A histidine set among arginines marks the site on this target, a histidine phosphatase family protein from Propionibacteriaceae. The binder is a helical minibinder of 93 residues. Every structure and every binding outcome described here is computed, not measured.

Target sequence: MKRLYLIRHAEAEFMGRGRGDHGRVLTDEGHAQARHLGELLADAHITVVLHSTADRATQTAQGMGLSADLRPVEELYNAGTMGLLSVVADLEDAVEVAALVAHAPGVPALVDELAGPDPDPHAAASVLHHYPTATVAGIEFSGSWADLDGSRLFWAARG

Starting design: QLKKILKKLFYFQYQEFLDEAWQRYQKLKGIDGEDNPEEEAEFYKKMDELFDEVLDEHEKEFEELIKNGASKEEIDIFFSKILEEAYQRVLKQ

Modelled complex:
Amino acid sequence: MKRLYLIRHAEAEFMGRGRGDHGRVLTDEGHAQARHLGELLADAHITVVLHSTADRATQTAQGMGLSADLRPVEELYNAGTMGLLSVVADLEDAVEVAALVAHAPGVPALVDELAGPDPDPHAAASVLHHYPTATVAGIEFSGSWADLDGSRLFWAARG
Amino acid sequence: QLKKILKKLFYFQYQEFLDEAWQRYQKLKGIDGEDNPEEEAEFYKKMDELFDEVLDEHEKEFEELIKNGASKEEIDIFFSKILEEAYQRVLKQ
């Protein structure tokens, strides 16, 4: 069974200091949230982290401090659910556990789509109506990265 | 008219900003531990109204950006400034 951890980037500054939205960086609290996400995920066996090229997503991925292959993917910047799924579909079959760091509304919409008919009730209560920055949801599935068949929301946390 | 075009051009950025601003606002007001749908709707309404107000006050700056052939990034920076100012005004209410 494969696992995908869907992460909304941590708290970011509202202004990119002349670099536009793509250049917004994490706040001090955002950096702390990223470290907490790393602590929460330390035993998840994540080997790949796909992340948006936005500075705030890059800093979240780096700040988690996981021993994983960090892969910046431009297509994740402001991606909707179809864009997110397209990127995930390209993961190698040998990857068993991956994380994806991106943005709202795409990330929470994808979690809702993948939650399944019988999600973990605590995780569902936590993330299906509210997905603040630094929220992570765990999705398990029996299919390939290309189809995510049999997906289920099994866990959630806040960084 | 220009307001609608600007919000459509930066639709995802606008939506993410409003949600991030709402999160900050909840923490500041001590209401982040509760489900607050009516307060959220009122916050979004105020942000939209104040965004329009602030944009009107910067109409000449916006017109100059368009006149000078500003890039999407330059308009993005302007748009972000208007959003930030609108948020600051919500905090004063």

That histidine is the target's H9. The binder's first helix lies against it and pairs acidic side chains with target R8, R24 and R56, while its third helix follows the target from F14 to D21. Each trial mutates the baseline, meaning the best design so far, and mutations carry forward only if the variant improves on it.

## Trial 1: F12→N and E20→A

Binder F12 rests against target N78 and P105, and binder E20 forms a salt bridge with target R24. Making F12→N and E20→A leaves a much weaker predicted binder.

The variant cannot be placed reliably on the target. It gives up an aromatic ring and a charge together, so either loss could be responsible.

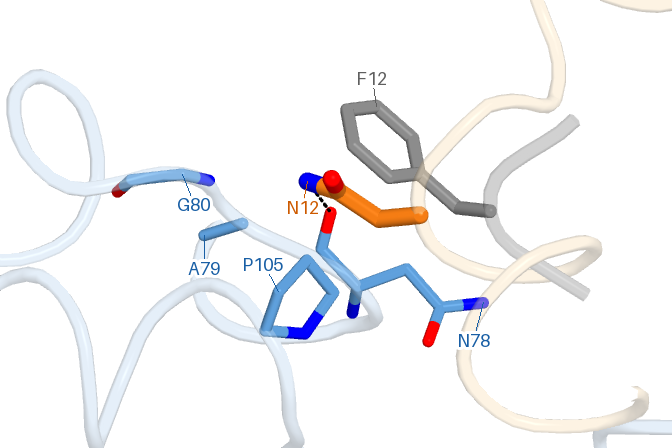
F12→N near target N78 and P105, with the old side chain in gray, the new one in orange and target residues in blue. Only one of the repeated predictions is pictured each time, with dashes for its possible hydrogen bonds; the description keeps to bonds found in a majority of the models.

## Trial 2: E16→L and D19→N

Binder E16 hydrogen-bonds to target H9, lies against H103 and pairs with R56, while binder D19 pairs with target R8. Per the model, E16→L with D19→N probably lowers affinity sharply.

No dependable binding mode emerges. Removing two carboxylates plausibly leaves this arginine-rich patch short of counter-charges.

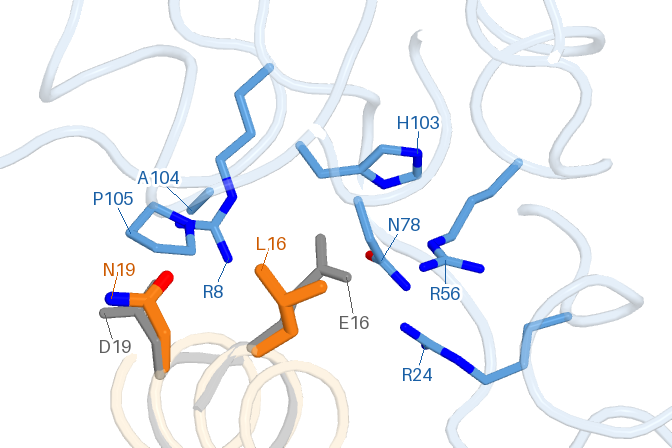
E16→L and D19→N, overlaid on the baseline's pose, near target R8, R56 and H103.

## Trial 3: E16→N and R24→P

E16→N shortens and neutralizes the side chain that meets target H9, H103 and R56. R24→P replaces a binder arginine that pairs with target E11, touches F14 and bonds to the A12 backbone. In this variant, the binder's predicted hold is weaker.

N16 only grazes the target, P24 keeps just the F14 contact, and binder Q23 loses target P132 and T133. Binder E20 gains a hydrogen bond to target H9, apparently too little compensation. Proline may also strain the helix.

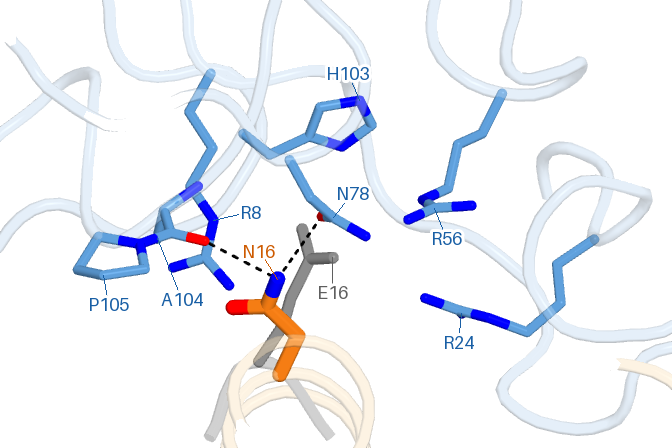
E16→N beside target R8, R56, N78 and H103.

## Trial 4: Q13→R and Y87→F

Binder Q13 touches target D21, and binder Y87 leans on target F14. The Q13→R and Y87→F mutations together compromise predicted affinity.

F87 retains its contact. R13 gains a salt bridge with D21 but comes close to target R24, and that repulsion may cancel the benefit. A new charge has to suit all its neighbors.

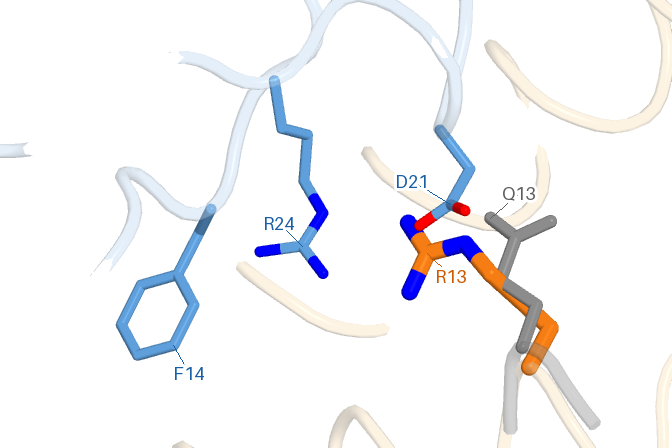
Q13→R with target F14, D21 and R24.

## Trial 5: E73→K and Y87→E

Binder E73 only brushes target G18 and R19, while Y87 sits against target F14. If E73→K and Y87→E go ahead, the baseline is expected to remain the better binder.

K73 makes no lasting contact, and binder R24 loses its bond to the target A12 backbone. E87 still meets F14, but a carboxylate is probably a poor partner for that nonpolar ring.

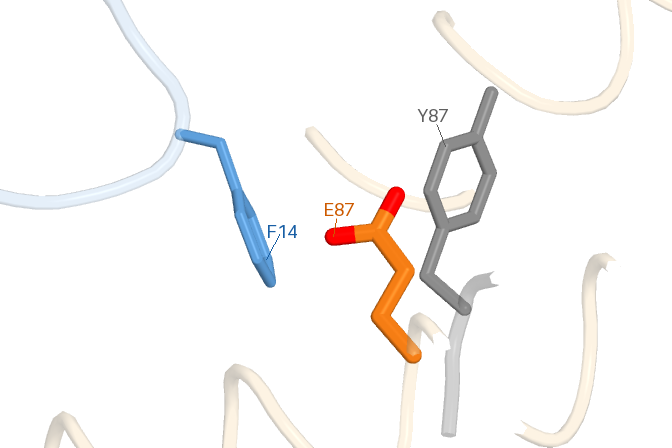
Y87→E next to target F14.

## Trial 6: D19→W and Q23→H

Binder D19 pairs with target R8, and binder Q23 touches target P132 and hydrogen-bonds to T133. Making D19→W and Q23→H leaves a predicted binder about as good as the baseline, so neither is kept.

W19 spreads over target A104, P105 and P108, and binder E20 and A21 reach target F14. Meanwhile H23 disengages, and binder K27 loses its salt bridge to target E11. New packing may offset the lost polar contacts.

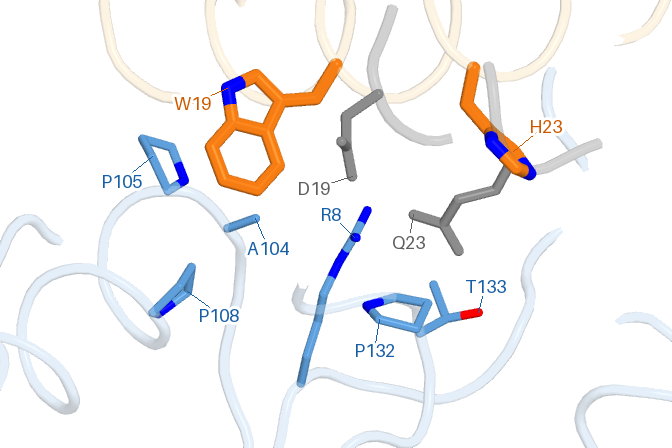
D19→W and Q23→H with target R8, A104, P105, P108, P132 and T133.

## Trial 7: E20→Q and Q23→S

E20→Q neutralizes the partner of target R24, and Q23→S shortens the side chain that reaches target P132 and T133. Per the model, the pair probably lowers affinity a great deal.

The binder's position becomes uncertain. Since Q23's contacts disappear in trial 6 at no net cost, suspicion falls on the lost E20 charge, though neither mutation is tested alone.

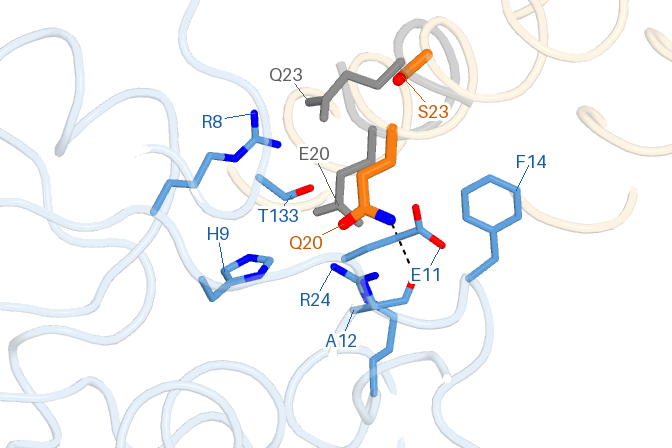
E20→Q and Q23→S near target H9, F14, R24 and T133.

## Trial 8: E16→A and Q23→S

E16→A trims the glutamate at target H9, H103 and R56 to a methyl group, and Q23→S again shortens the partner of target P132 and T133. In this variant, the modelled hold on the target is far weaker.

A16 only skims target R8 and A104, and S23 has no stable partner. Both seem too short to reach, and new contacts from binder S80 to target G20 and D21 do not rescue the design.

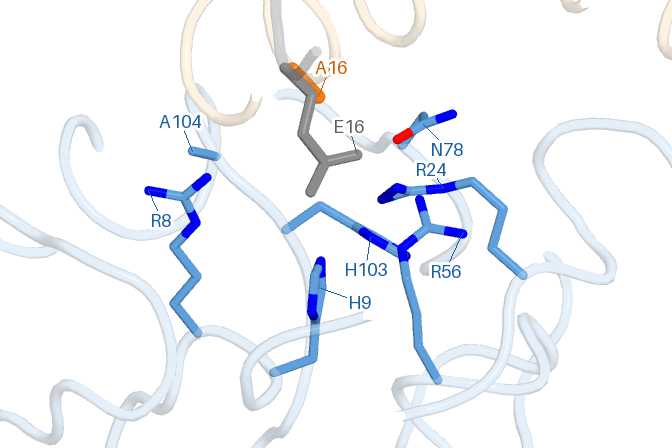
E16→A among target R8, H9, R56 and H103.

## Trial 9: E16→I and E73→F

Binder E16 engages the target's histidines and R56, whereas E73 lies at the fringe, by target G18 and R19. The E16→I and E73→F mutations severely compromise computed affinity.

The model offers no trustworthy complex. Isoleucine can make neither the hydrogen bond nor the salt bridge of glutamate, a likely cause given that variants with leucine, asparagine and alanine here also lose ground.

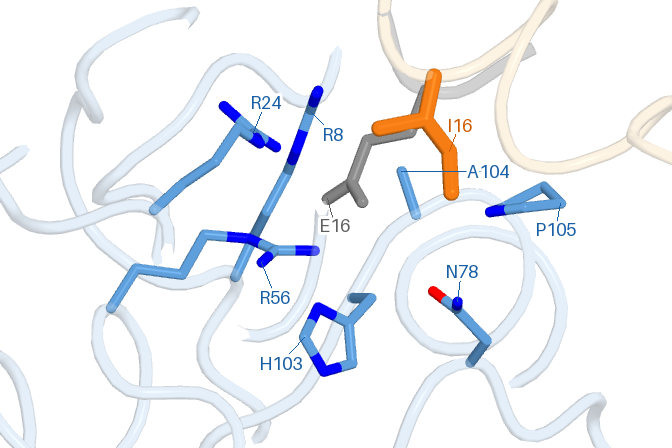
E16→I near target R8, R56 and H103.

## Trial 10: Q13→N and D76→N

Binder Q13 and D76 both touch target D21, and D76 also lies against G20 and bonds to the D21 backbone. If Q13→N and D76→N go ahead, the baseline is predicted to be the better binder by far.

There is no reliable pose to inspect. These mutations look conservative, but shortening one side chain and neutralizing the other may loosen the same spot from two sides.

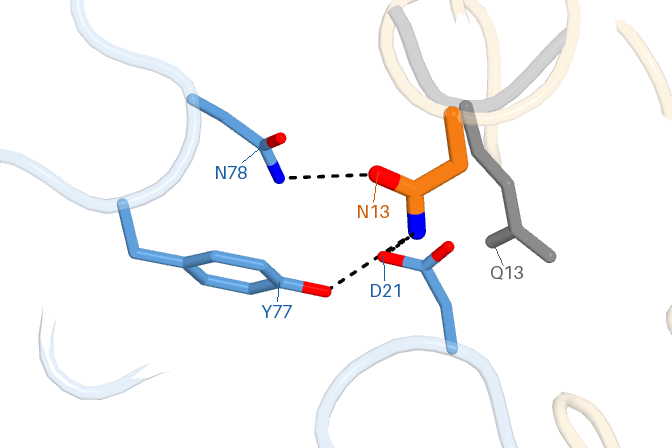
Q13→N with target D21, Y77 and N78.

## Trial 11: Q13→H and I77→N

Binder Q13 contacts target D21, and binder I77 rests on target G18. Making Q13→H and I77→N leaves a weaker predicted binder.

H13 keeps its contact, and N77 adds hydrogen bonds to the backbone of target G18 and G20, so the contacts do not explain the decline. One possibility is that the new bonds fail to repay the cost of stripping water from asparagine.

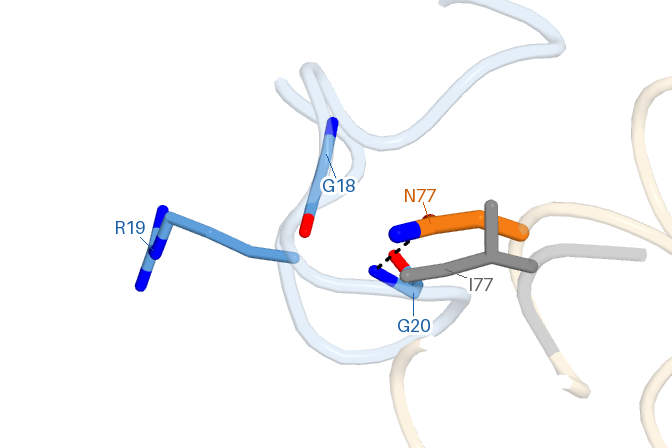
I77→N beside target G18, R19 and G20.

## Trial 12: D76→H and I77→Q

Binder D76 holds target G20 and D21, while its neighbor I77 covers target G18. Per the model, D76→H with I77→Q probably lowers affinity steeply.

The variant finds no convincing placement. Glycines let a binder come close to the target's backbone, and a bulkier histidine and a longer glutamine may spoil that approach.

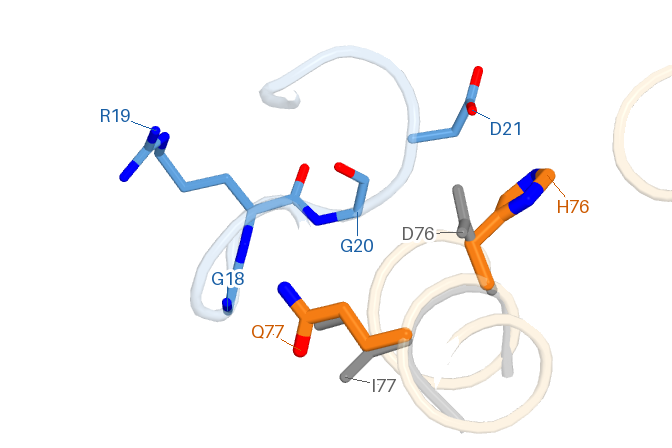
D76→H and I77→Q, overlaid on the baseline's pose, along target G18 to D21.

## Trial 13: I82→V and Y87→L

Binder I82 has no consistent contact with the target, and Y87 lies against target F14. In the variant with I82→V and Y87→L, the predicted hold is stronger, and both mutations enter the baseline.

L87 still meets F14, and V82 stays off the interface. Binder E20 now touches F14 too, and binder S80 reaches target G20 and the D21 backbone, although binder Q23 and D76 each give up some contact. The smaller leucine may let the helices settle better, or V82 may help from within the binder.

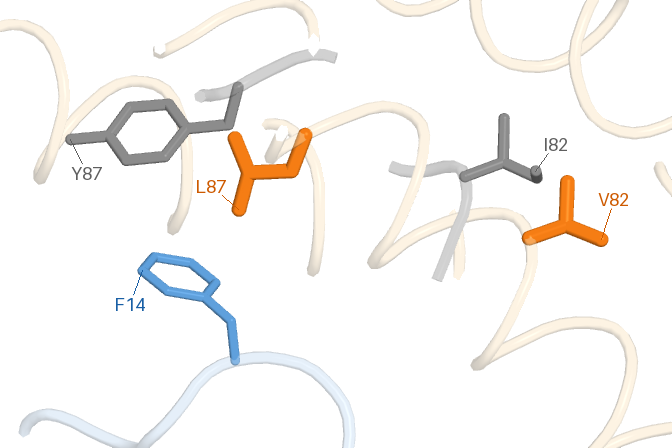
Y87→L and I82→V, shown with target F14.

## Trial 14: F17→H and E84→S

Binder F17 presses against target F14, and binder E84 against target M15. The F17→H and E84→S mutations compromise predicted affinity relative to the new baseline.

H17 touches target F14, D21 and R24, and S84 touches F14 and M15, but binder S80 loses its recent gains. More neighbors need not mean a better fit, and the polar histidine may suit F14 less than phenylalanine does.

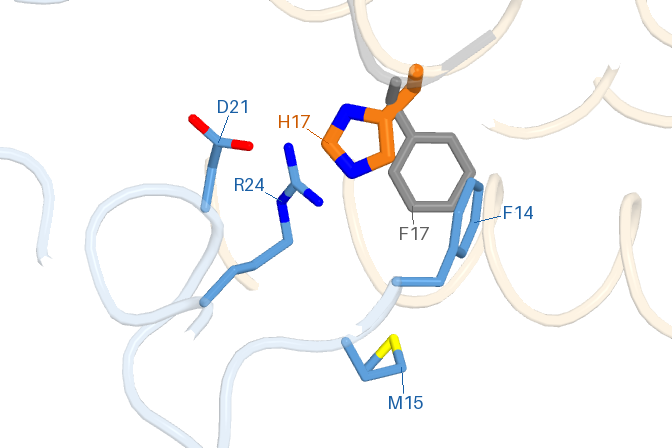
F17→H among target F14, M15, D21 and R24.

## Trial 15: F12→P and Q13→E

Binder F12 covers target N78 and P105, and Q13 touches target D21. If F12→P and Q13→E go ahead, the baseline is expected to be roughly matched as a binder, so it stays as it is.

P12 keeps only N78, and E13 remains against D21. The contacts do not explain why losing a ring and placing an acid by an aspartate cost so little. The result does hint that E20→A is the more damaging half of trial 1.

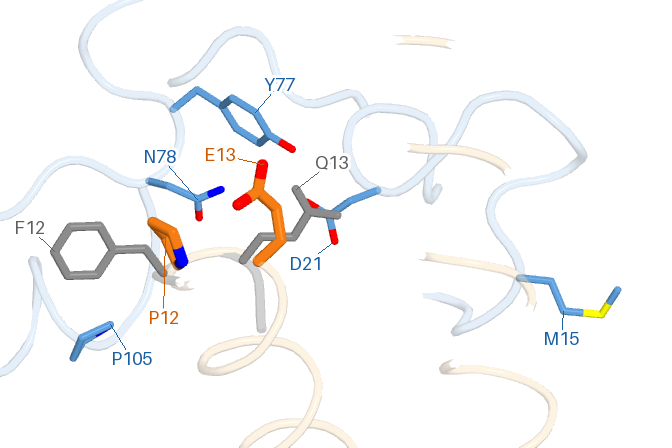
F12→P and Q13→E near target D21, Y77, N78 and P105.

## Trial 16: I77→V and S80→A

In the baseline, binder I77 lies on target G18 and R19, while S80 touches target G20 and bonds to the D21 backbone. Making I77→V and S80→A leaves a stronger predicted binder, and both are carried forward.

V77 and A80 preserve the packing. The serine's hydrogen bond goes, as does that from binder Q23 to the target T133 backbone, but binder D76 gains contact with target D21 and a bond to the H22 backbone. Smaller nonpolar side chains probably let the third helix nestle closer.

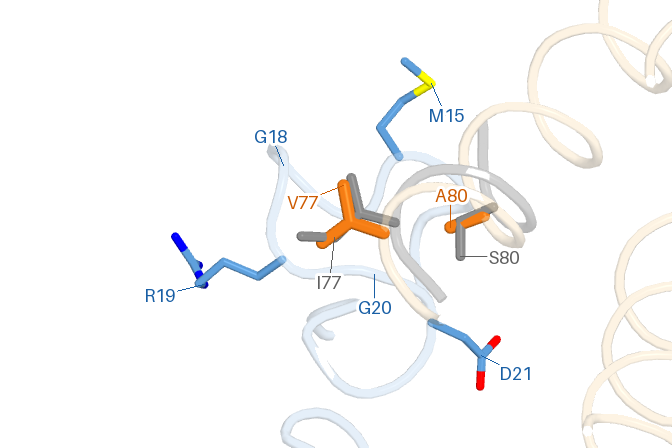
I77→V and S80→A with target M15 and G18 to D21.

## Trial 17: G33→E and L87→Y

Binder G33 sits in a loop with no regular target contact, and L87 meets target F14. Per the model, G33→E with the reversion L87→Y probably lowers affinity greatly.

Y87 still touches F14, but binder D76 loses its bond to the target H22 backbone. This fits a preference for leucine at position 87, though replacing a flexible loop glycine could also disturb the fold.

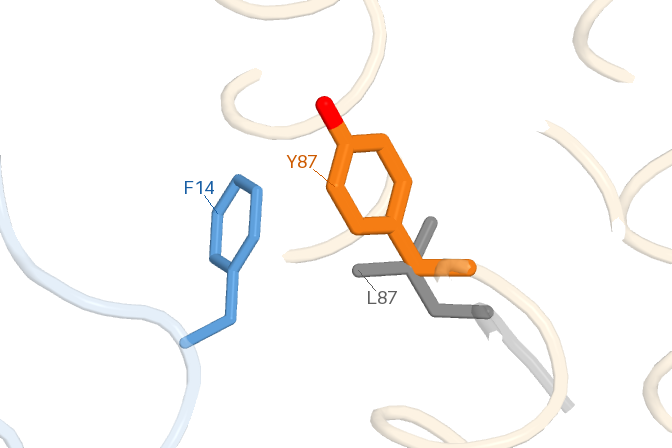
L87→Y next to target F14.

## Trial 18: E34→I and D76→N

Binder E34 is a loop residue off the interface, while D76 lies against target G20 and D21 and bonds to the backbone of D21 and H22. In the variant with E34→I and D76→N, the computed hold is weaker.

N76 keeps only the D21 bond. Aspartate has two oxygens that can accept hydrogen bonds and asparagine has one, which may explain the loss, although E34→I could contribute.

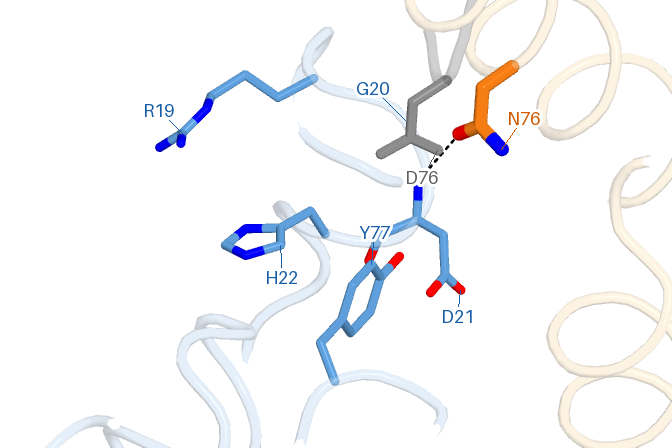
D76→N beside target G20, D21 and H22.

## What the target wants

The best design comes from trial 16. It carries I77→V, S80→A, I82→V and Y87→L, has a confidently modelled interface, and is predicted to bind better than the start.

Final design: QLKKILKKLFYFQYQEFLDEAWQRYQKLKGIDGEDNPEEEAEFYKKMDELFDEVLDEHEKEFEELIKNGASKEEIDVFFAKVLEEALQRVLKQ

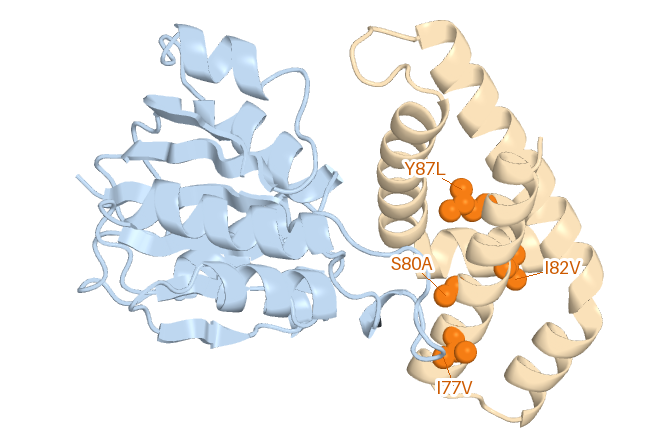
The final complex, with the target in pale blue, the binder in pale orange and the side chains that differ from the start as orange spheres.

The predictions favor a binder with acidic anchors: E16 at target H9, H103 and R56, E20 at target R24, and D76 on the backbone of target D21 and H22. Every variant that replaces one of them fares worse, although the mutations always come in pairs, so individual roles remain inferences.

Around target F14, the predictions favor nonpolar partners, with phenylalanine at binder position 17 and leucine rather than tyrosine at 87. Along target G18 to G20, they favor small nonpolar side chains, valine at 77 and alanine at 80. Binder positions 12, 13, 19 and 23 appear more negotiable, since each changes in a variant that about matches its baseline.

By the same predictions, the changes to avoid are neutralizing the anchors, even with similar amides, putting polar or charged side chains against target F14, and crowding the target's glycine-rich loop with larger or more polar residues.